How can a small helical protein hold on to a surface where greasy and aromatic side chains lie right beside charged and polar ones? Covering the former releases water, but burying the latter without a partner costs energy. That was the problem posed by this mostly helical site on a phycobilisome protein from Oscillatoriales.

Target sequence: MQAINSKLQELINENEGQYLSPGDLQGMKRYLQTFAERVKTYEMLREKGDLLVRHALKKFMSLHPDIMQKHGQRCYYDMTQVMRYSALAILKDDPRFFNDSLVLWQCNILTAYQRQNSCGVAYRCLKETTQAHLPSSANQYLDPYINRMIEALDIPPKLMANVQKAAIAT

Starting minibinder, 64 residues: GLEFKSKEEIIEFIAEMLNMDKESAEKMAKNPYGVALAIIKAYPGDEDEVYRALMAYKRQFLKQ

Backbone model:
């Protein structure tokens, strides 16, 4: 990706050889207006992210001890990656980056192993943990990304069953 | 372990692992879920290899 933000890159590509519209430029101005807050949020997540993940997984372990016993290292690695990609996506203001680089891959493999429901509980534990331990100024930027993980793991089974049927039938 | 050098190799792998024709495998390859199913079938009970192979596919997919 050549631009820091996927939306800005698309706007530049679509308007090659032309000036950006005033509306497109206003979007760039809004990003600049929030940039200092996004950097502060990024730095906070970099500093506190590991402790937040460990607290969330401690909470999750009280709900699903068998899963943590069998898959704890994988859970820790995956949730750490969610926090790292969230921090980067906040800095970029780029939810497409988050979806394409992380959500698409983690959520599909978890669903292929039929772990989407239990992992959804783990990310709800993460949301509770970040809301309890981070200021609202950080959570306004972070919550949308944790919610994207939770929502992706809640994809209706009918859509996934259709994909499985196609794979098996032939 | 598994290494994919092209999209065609991925399609052939999916077709073999999931026992489907190339047209169906090509459609399945557009979604990481289908690739994950094929890799799980190739390495039953070896989650570390499944994750490694899927991350190798992700790396090639994102280069585009």
């Amino acid at each position: 990706m050549q631009a820091i933000n996927s939306k800005l890159q698309e706007l530049i590509n679509e308007n090659e050889g032309q000036y950006l519209s005033p509306g497109d430029l206003q979007g760039m101005k809004r990003y600049l207006q929030t940039f200092a807050e996004r950097v502060k949020t990024y730095e906070m997540l970099r500093e506190k992210g590991d402790l937040l993940v460990r607290h969330a997984l401690k909470k999750f372990m009280s709900l699903h001890p068998d899963i943590m016993q069998k898959h704890g290292q994988r859970c820790y690695y995956d949730m750490t990656q969610v926090m790292r990609y969230s921090a980067l996506a906040i800095l970029k203001d780029d939810p497409r980056f988050f979806n394409d680089s992380l959500v698409l891959w983690q959520c599909n493999i978890l669903t292929a192993y039929q772990r989407q429901n239990s992992c959804g509980v783990a990310y709800r534990c993460l949301k509770e943990t970040t809301q309890a331990h981070l200021p609202s100024s950080a959570n306004q930027y972070l919550d949308p990304y944790i919610n994207r993980m939770i929502e992706a793991l809640d994809i209706p089974p009918k859509l996934m069953a259709n994909v499985q049927k196609a794979a098996i039938a032939t | 372990g598994l290494e994919f050098k092209s999209k065609e190799e991925i399609i052939e792998f999916i077709a073999e692992m999931l026992n489907m024709d190339k047209e169906s495998a090509e459609k399945m390859a557009k979604n990481p879920y289908g690739v994950a199913l094929a890799i799980i079938k190739a390495y039953p009970g070896d989650e570390d290899e499944v994750y490694r192979a899927l991350m190798a596919y992700k790396r090639q997919f994102l280069k585009q």

All structures here were computed, and every binding outcome was predicted from them, not measured. The starting binder met the target mainly through helices 3 and 4. Below, changes always refer to the binder, and each variant was built on the best design so far.

The first variant combined p.Tyr51Leu and p.Lys58Met in helix 4. Tyr51 had lain against the target's Arg74 and Ile109, while Lys58 touched its Trp105 and hydrogen-bonded to its Ser101 backbone. Predicted affinity decreased. The complex could not be modelled reliably, so the loss of the ring or the hydrogen bond was only a possible cause.

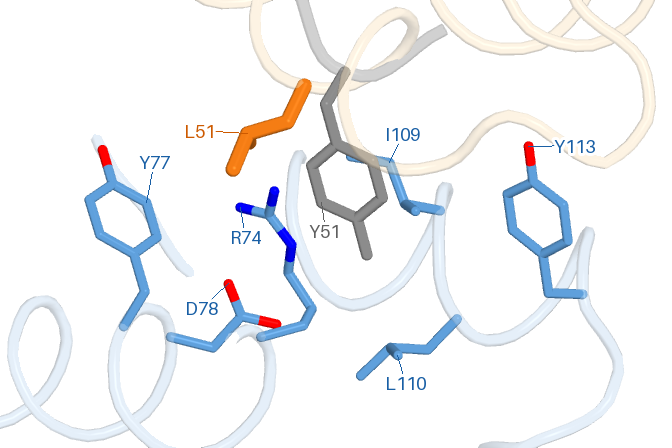
The p.Tyr51Leu site near target Arg74, Ile109 and Tyr113, with the old side chain gray, the new one orange and target residues blue. Here and below, any dashes link polar atoms that lie close in one sampled model; a bond that most other predictions lack is treated as absent in the text.

Next came p.Leu54Phe, at a helix 4 position touching the target's Trp105 and Ile109. It greatly improved predicted binding and was carried forward. Phe54 kept both partners, and binder Ala36 now reached Ile109 too. The larger, flat ring probably filled this hydrophobic space more completely.

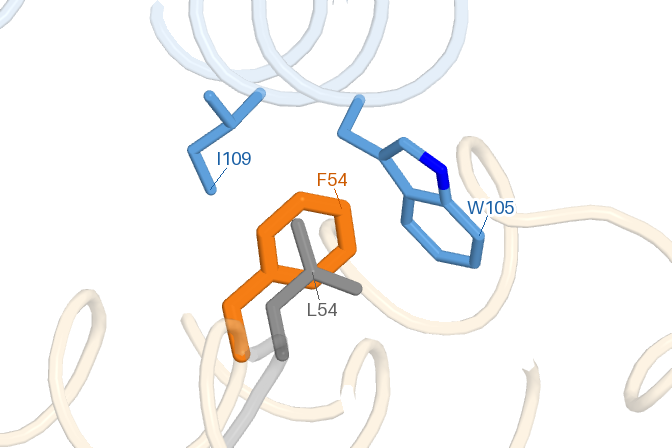
The p.Leu54Phe change beside target Trp105 and Ile109.

In helix 3, p.Leu37Met replaced a leucine resting on the target's Ala112. Versus the best design so far, this variant was predicted to bind about equally well, and it was not kept. Methionine made the same contact, suggesting that either nonpolar chain could cover the alanine.

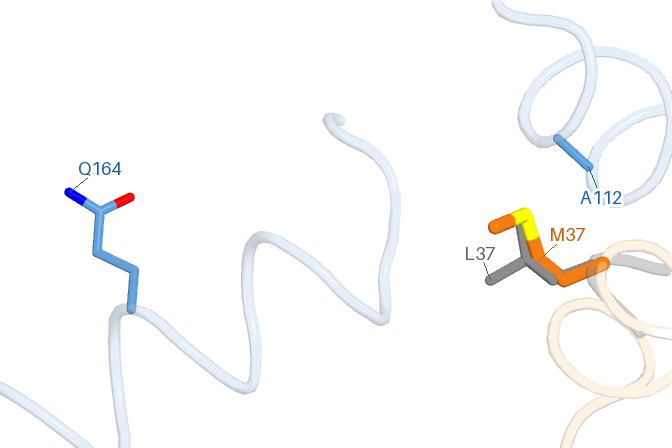
The p.Leu37Met change with target Ala112 and Gln164.

The change p.Tyr33Glu removed a helix 3 ring that spanned the target's Asn108, Thr111, Ala112 and Met160 and hydrogen-bonded to its Gln164. Following this change, predicted binding was reduced. Glu33 kept Asn108 and Thr111 and reached Leu159, but lost the other partners, and binder Ala36 left Ile109. A smaller, charged group apparently could not replace both the ring's surface and its hydroxyl.

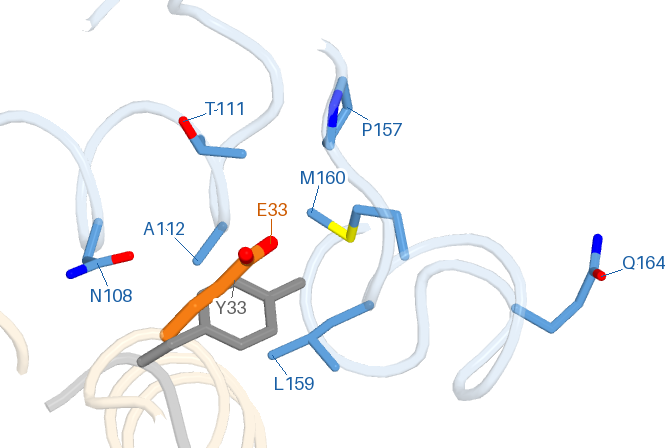
The p.Tyr33Glu change amid target Asn108, Thr111, Ala112, Met160 and Gln164.

One variant joined p.Pro32Glu, p.Lys58Ala and p.Phe61His. Pro32, in helix 3, had nestled against the target's Leu104, Trp105 and Asn108, and Lys58 and Phe61 also met Trp105. Computed affinity fell sharply. The binder shifted, with Glu32 only grazing Asn108, Ala58 only grazing Trp105, and His61 making no lasting contact. A new hydrogen bond from Tyr51 to target Asp78 did not compensate, perhaps because so much packing around the tryptophan had gone.

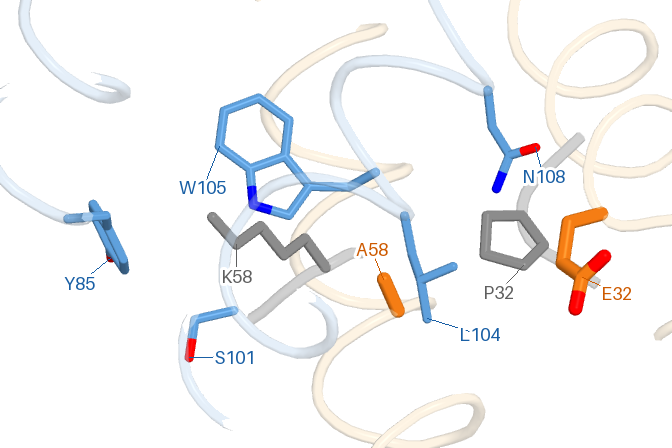
The p.Pro32Glu and p.Lys58Ala changes near target Ser101, Leu104, Trp105 and Asn108.

The pair p.Leu37Ala and p.Glu47Asp shortened two side chains. Leu37 had covered the target's Ala112, while Glu47, in helix 4, touched its Tyr113 and formed a salt bridge with its Arg115. The pair worsened predicted binding. Asp47 kept those interactions and added a hydrogen bond to Tyr113, whereas Ala37 hardly reached Ala112. Lost nonpolar cover was a plausible cause, though neither change was tested alone.

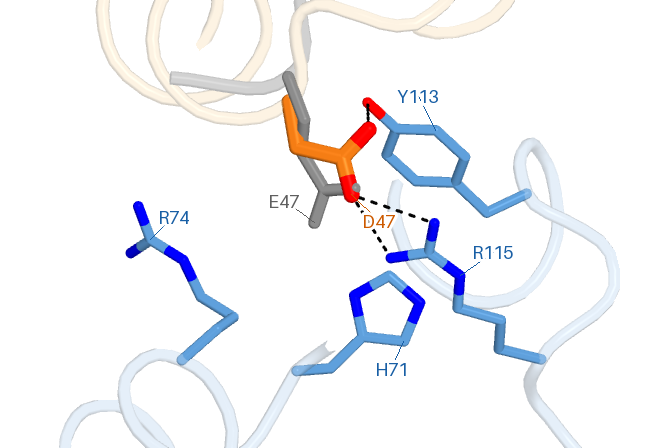
The p.Glu47Asp change with target Tyr113 and Arg115.

With p.Pro32Ala and p.Phe54Ala, methyl groups replaced the proline on the target's Leu104, Trp105 and Asn108 and the ring on its Trp105 and Ile109. Against the best design so far, this was predicted to be a far weaker binder. Neither alanine held a contact, the binder moved, and its Leu37 and Phe61 lost their partners. Together, the old side chains probably seated the binder.

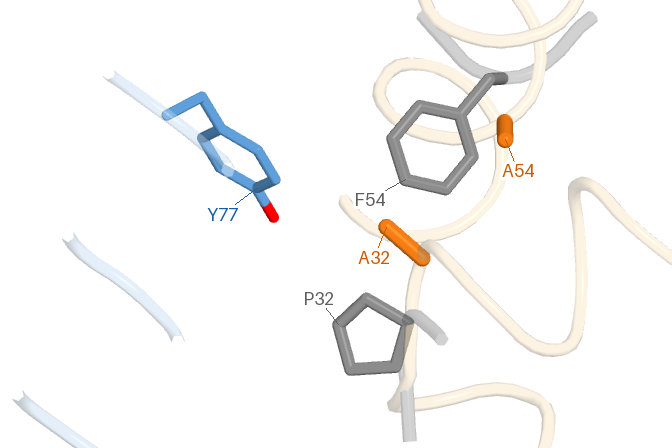
The p.Pro32Ala and p.Phe54Ala changes near target Tyr77, with the old binder overlaid on the new pose.

The changes p.Ile39Leu in helix 3 and p.Met55Tyr in helix 4 involved residues with no consistent target contact. Afterwards, predicted binding was enhanced, and both were retained. Leu39 stayed off the target, while Tyr55 brushed its Trp105, Gln106 and Ile109. The ring may have extended the interface, or the leucine may have suited the fold, but their contributions could not be separated.

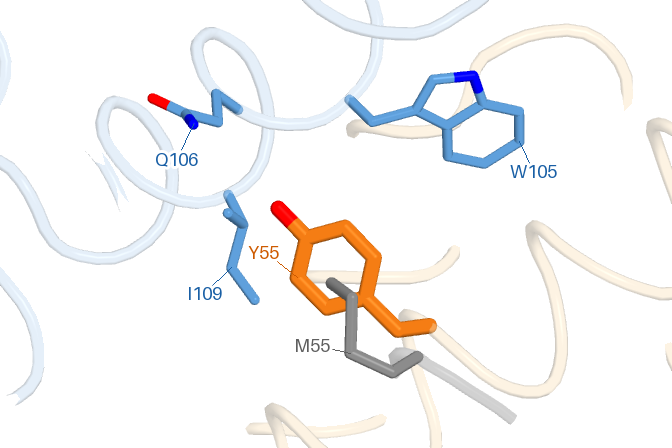
The p.Met55Tyr change beside target Trp105, Gln106 and Ile109.

Another variant carried p.Met17Gln in helix 1, p.Lys22Arg in helix 2 and p.Tyr57Trp in helix 4. Of the old residues, only Tyr57 steadily touched the target, at Trp105. Predicted affinity roughly matched the best design so far, which stayed in place. Trp57 kept that contact, the other two made none, and binder Met28 and Leu37 lost target Val163. The changes may have been neutral or may have offset each other.

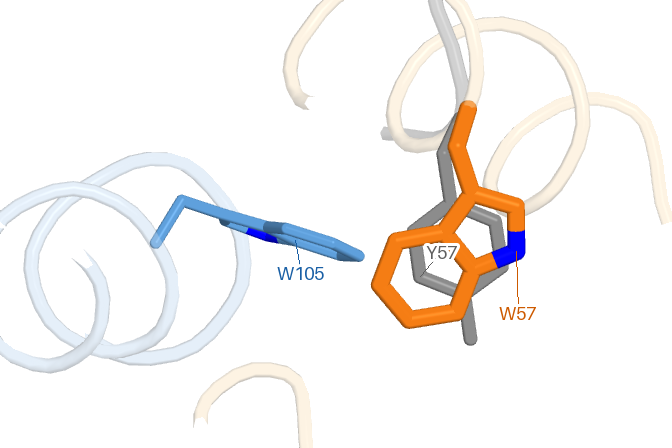
The p.Tyr57Trp change next to target Trp105.

Then came p.Ile40Val, p.Tyr51Phe and p.Lys58Asp. Ile40, in helix 3, had touched the target's Ala112 and Tyr113; Tyr51 met its Arg74, Ile109 and by now Tyr113; and Lys58 engaged Ser101 and Trp105. This set greatly worsened predicted binding. Val40 kept its partners, Phe51 lost Tyr113, and Asp58 disengaged. The binder shifted, pulling its Tyr57 and Phe61 off Trp105 and its Pro32 off Leu104. Aspartate, short and unable to donate lysine's hydrogen bond, was a reasonable but unproven suspect.

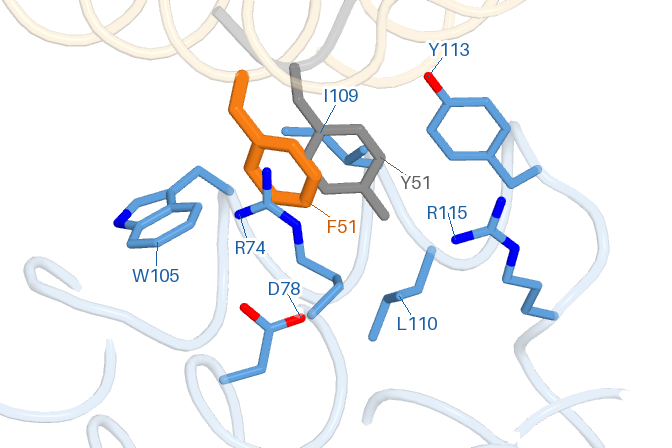
The p.Tyr51Phe change with target Arg74, Ile109 and Tyr113.

The changes p.Glu3Ser, in a loop, and p.Lys22Arg altered residues that had no regular partner on the target. Versus the best design so far, the variant was expected to be about as good a binder, and it was set aside. Neither new residue engaged the target, which probably explained the indifference.

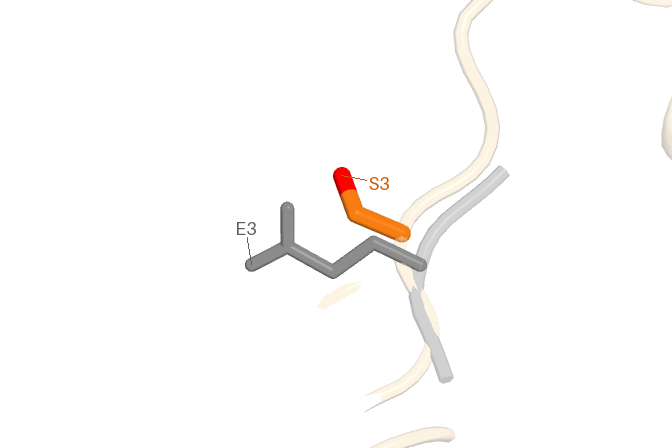
The p.Glu3Ser change, with no target residue near enough to draw.

A further variant combined p.Met28Trp, p.Pro32Leu and p.Leu37Gln. Met28, in helix 2, had touched the target's Val163, Pro32 its Leu104, Trp105 and Asn108, and Leu37 its Ala112 and Val163. Following these changes, predicted binding was greatly reduced. Leu32 retained proline's partners, but Trp28 and Gln37 made no stable contact, and binder Tyr33 lost Asn108. Weaker nonpolar packing and the loss of proline's rigidity could both have contributed.

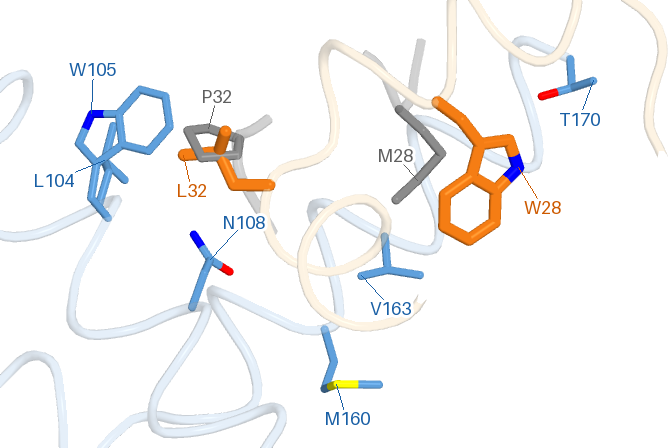
The p.Pro32Leu and p.Met28Trp changes with target Leu104, Trp105, Asn108 and Val163.

The changes p.Lys22Arg and p.Tyr57Trp returned, now with p.Ile10Leu in helix 1. Again, only Tyr57 had a steady partner, the target's Trp105. Predicted affinity increased, and all three were carried forward. Trp57 still met Trp105, while Leu10 and Arg22 stayed off the target, so the contacts did not explain the gain. Given the earlier tie, Leu10 may have helped the fold, or Gln17 may have masked a benefit from the shared changes.

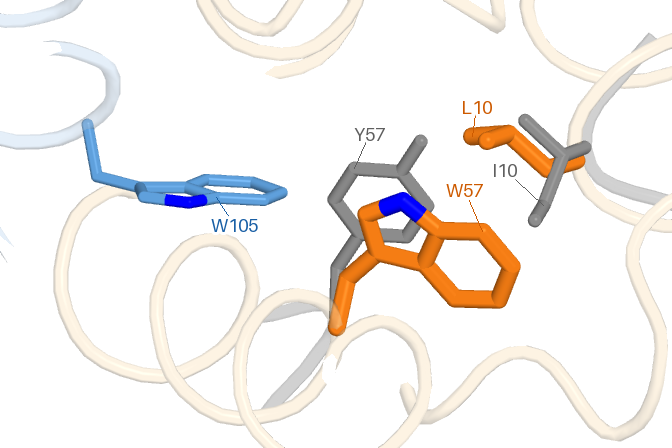
The p.Tyr57Trp and p.Ile10Leu changes, shown with target Trp105.

The trio p.Pro32Met, p.Glu47Leu and p.Phe54Ala replaced the proline and phenylalanine flanking the target's Trp105, along with the glutamate paired with its Arg115. It severely worsened predicted binding. The binder adopted a different pose, with Met32 on target Tyr77, Leu47 on Arg74 and Tyr113, and Ala54 without a partner. Losing central packing and a salt bridge together probably left too little to hold the original arrangement.

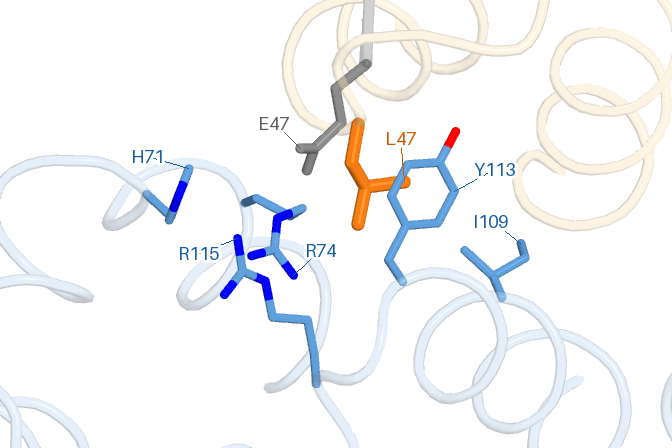
The p.Glu47Leu change among target Arg74, Tyr113 and Arg115.

In helix 4, p.Val50Tyr enlarged a residue that sat against the target's Tyr113. Compared with the best design so far, this was predicted to be a much weaker binder. No trustworthy arrangement of the complex emerged, so the new contacts were unknown. A space that suited valine may have been too tight for a ring.

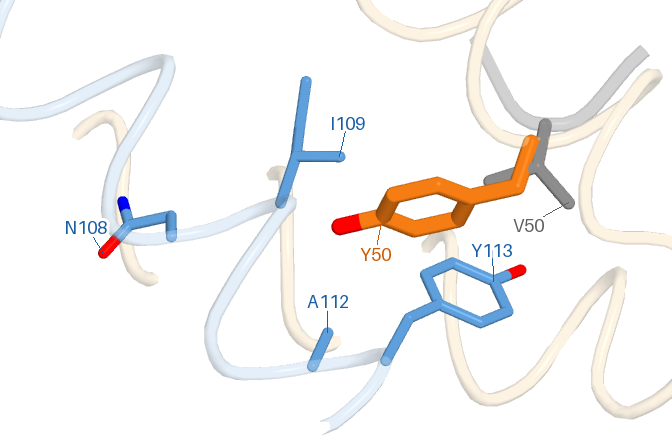
The p.Val50Tyr change near target Ile109, Ala112 and Tyr113.

Near the binder's C-terminus, p.Phe61Gln replaced a ring lying on the target's Trp105. Following the change, predicted binding was essentially unaltered, and Phe61 was kept. Gln61 still touched the tryptophan, suggesting that this contact did not require an aromatic side chain.

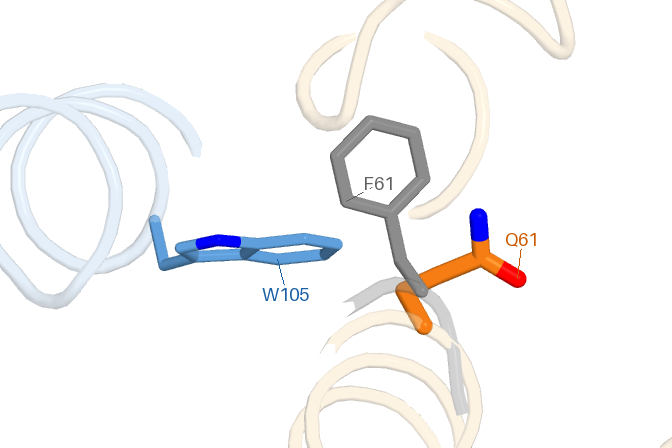
The p.Phe61Gln change beside target Trp105.

The changes p.Pro32Val, p.Glu47Asp and p.Trp57Leu were also made together. Pro32 had met the target's Leu104, Trp105 and Asn108, Glu47 its Tyr113 and Arg115, and Trp57 its Trp105. Computed affinity dropped steeply. Val32 and Asp47 kept the old partners, and Asp47 again hydrogen-bonded to Tyr113. However, Leu57 lost Trp105, and binder Asp48 lost its salt bridge to target Arg74. Either loss, or the missing proline, might have mattered.

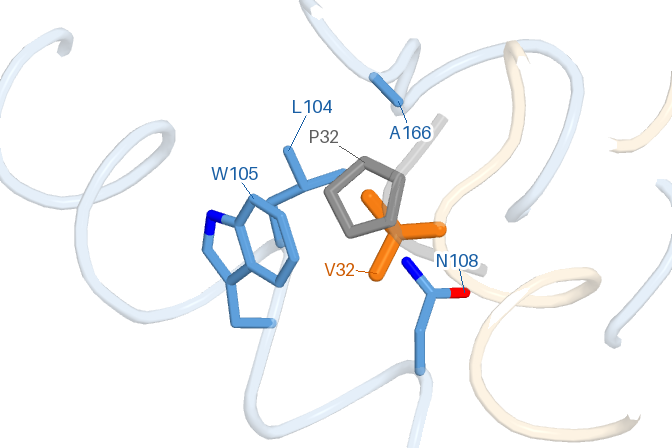
The p.Pro32Val change with target Leu104, Trp105 and Asn108.

The best design overall carried p.Ile10Leu, p.Lys22Arg, p.Ile39Leu, p.Leu54Phe, p.Met55Tyr and p.Tyr57Trp. It was predicted to bind far better than the start, through a confidently modelled interface.

Final sequence: GLEFKSKEELIEFIAEMLNMDRESAEKMAKNPYGVALALIKAYPGDEDEVYRAFYAWKRQFLKQ

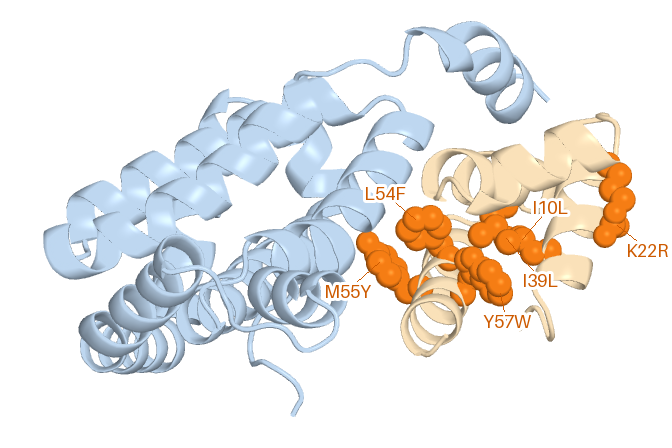
The final complex, with the target pale blue, the binder pale orange and side chains that differ from the start as orange spheres.

Above all, the predictions favored close packing around the target's Trp105 and Ile109. Phenylalanine at binder position 54 gave the clearest gain, accompanied by Pro32, an aromatic residue at 57 and Lys58 with its backbone hydrogen bond. Every variant replacing Pro32 or Lys58 fared worse, although always alongside other changes. Position 61 accepted glutamine.

Around the target's Ala112 and Tyr113, the predictions favored tyrosine at binder position 33, leucine or methionine at 37, and compact valine at 50, with Ile40 alongside. The best design also kept Tyr51 against target Arg74, and acidic residues at 47 and 48 paired with Arg115 and Arg74. The models argued against glutamate at 33 and a bulky ring at 50 and, less directly, against shrinking 37 or 54 to alanine or shortening Glu47.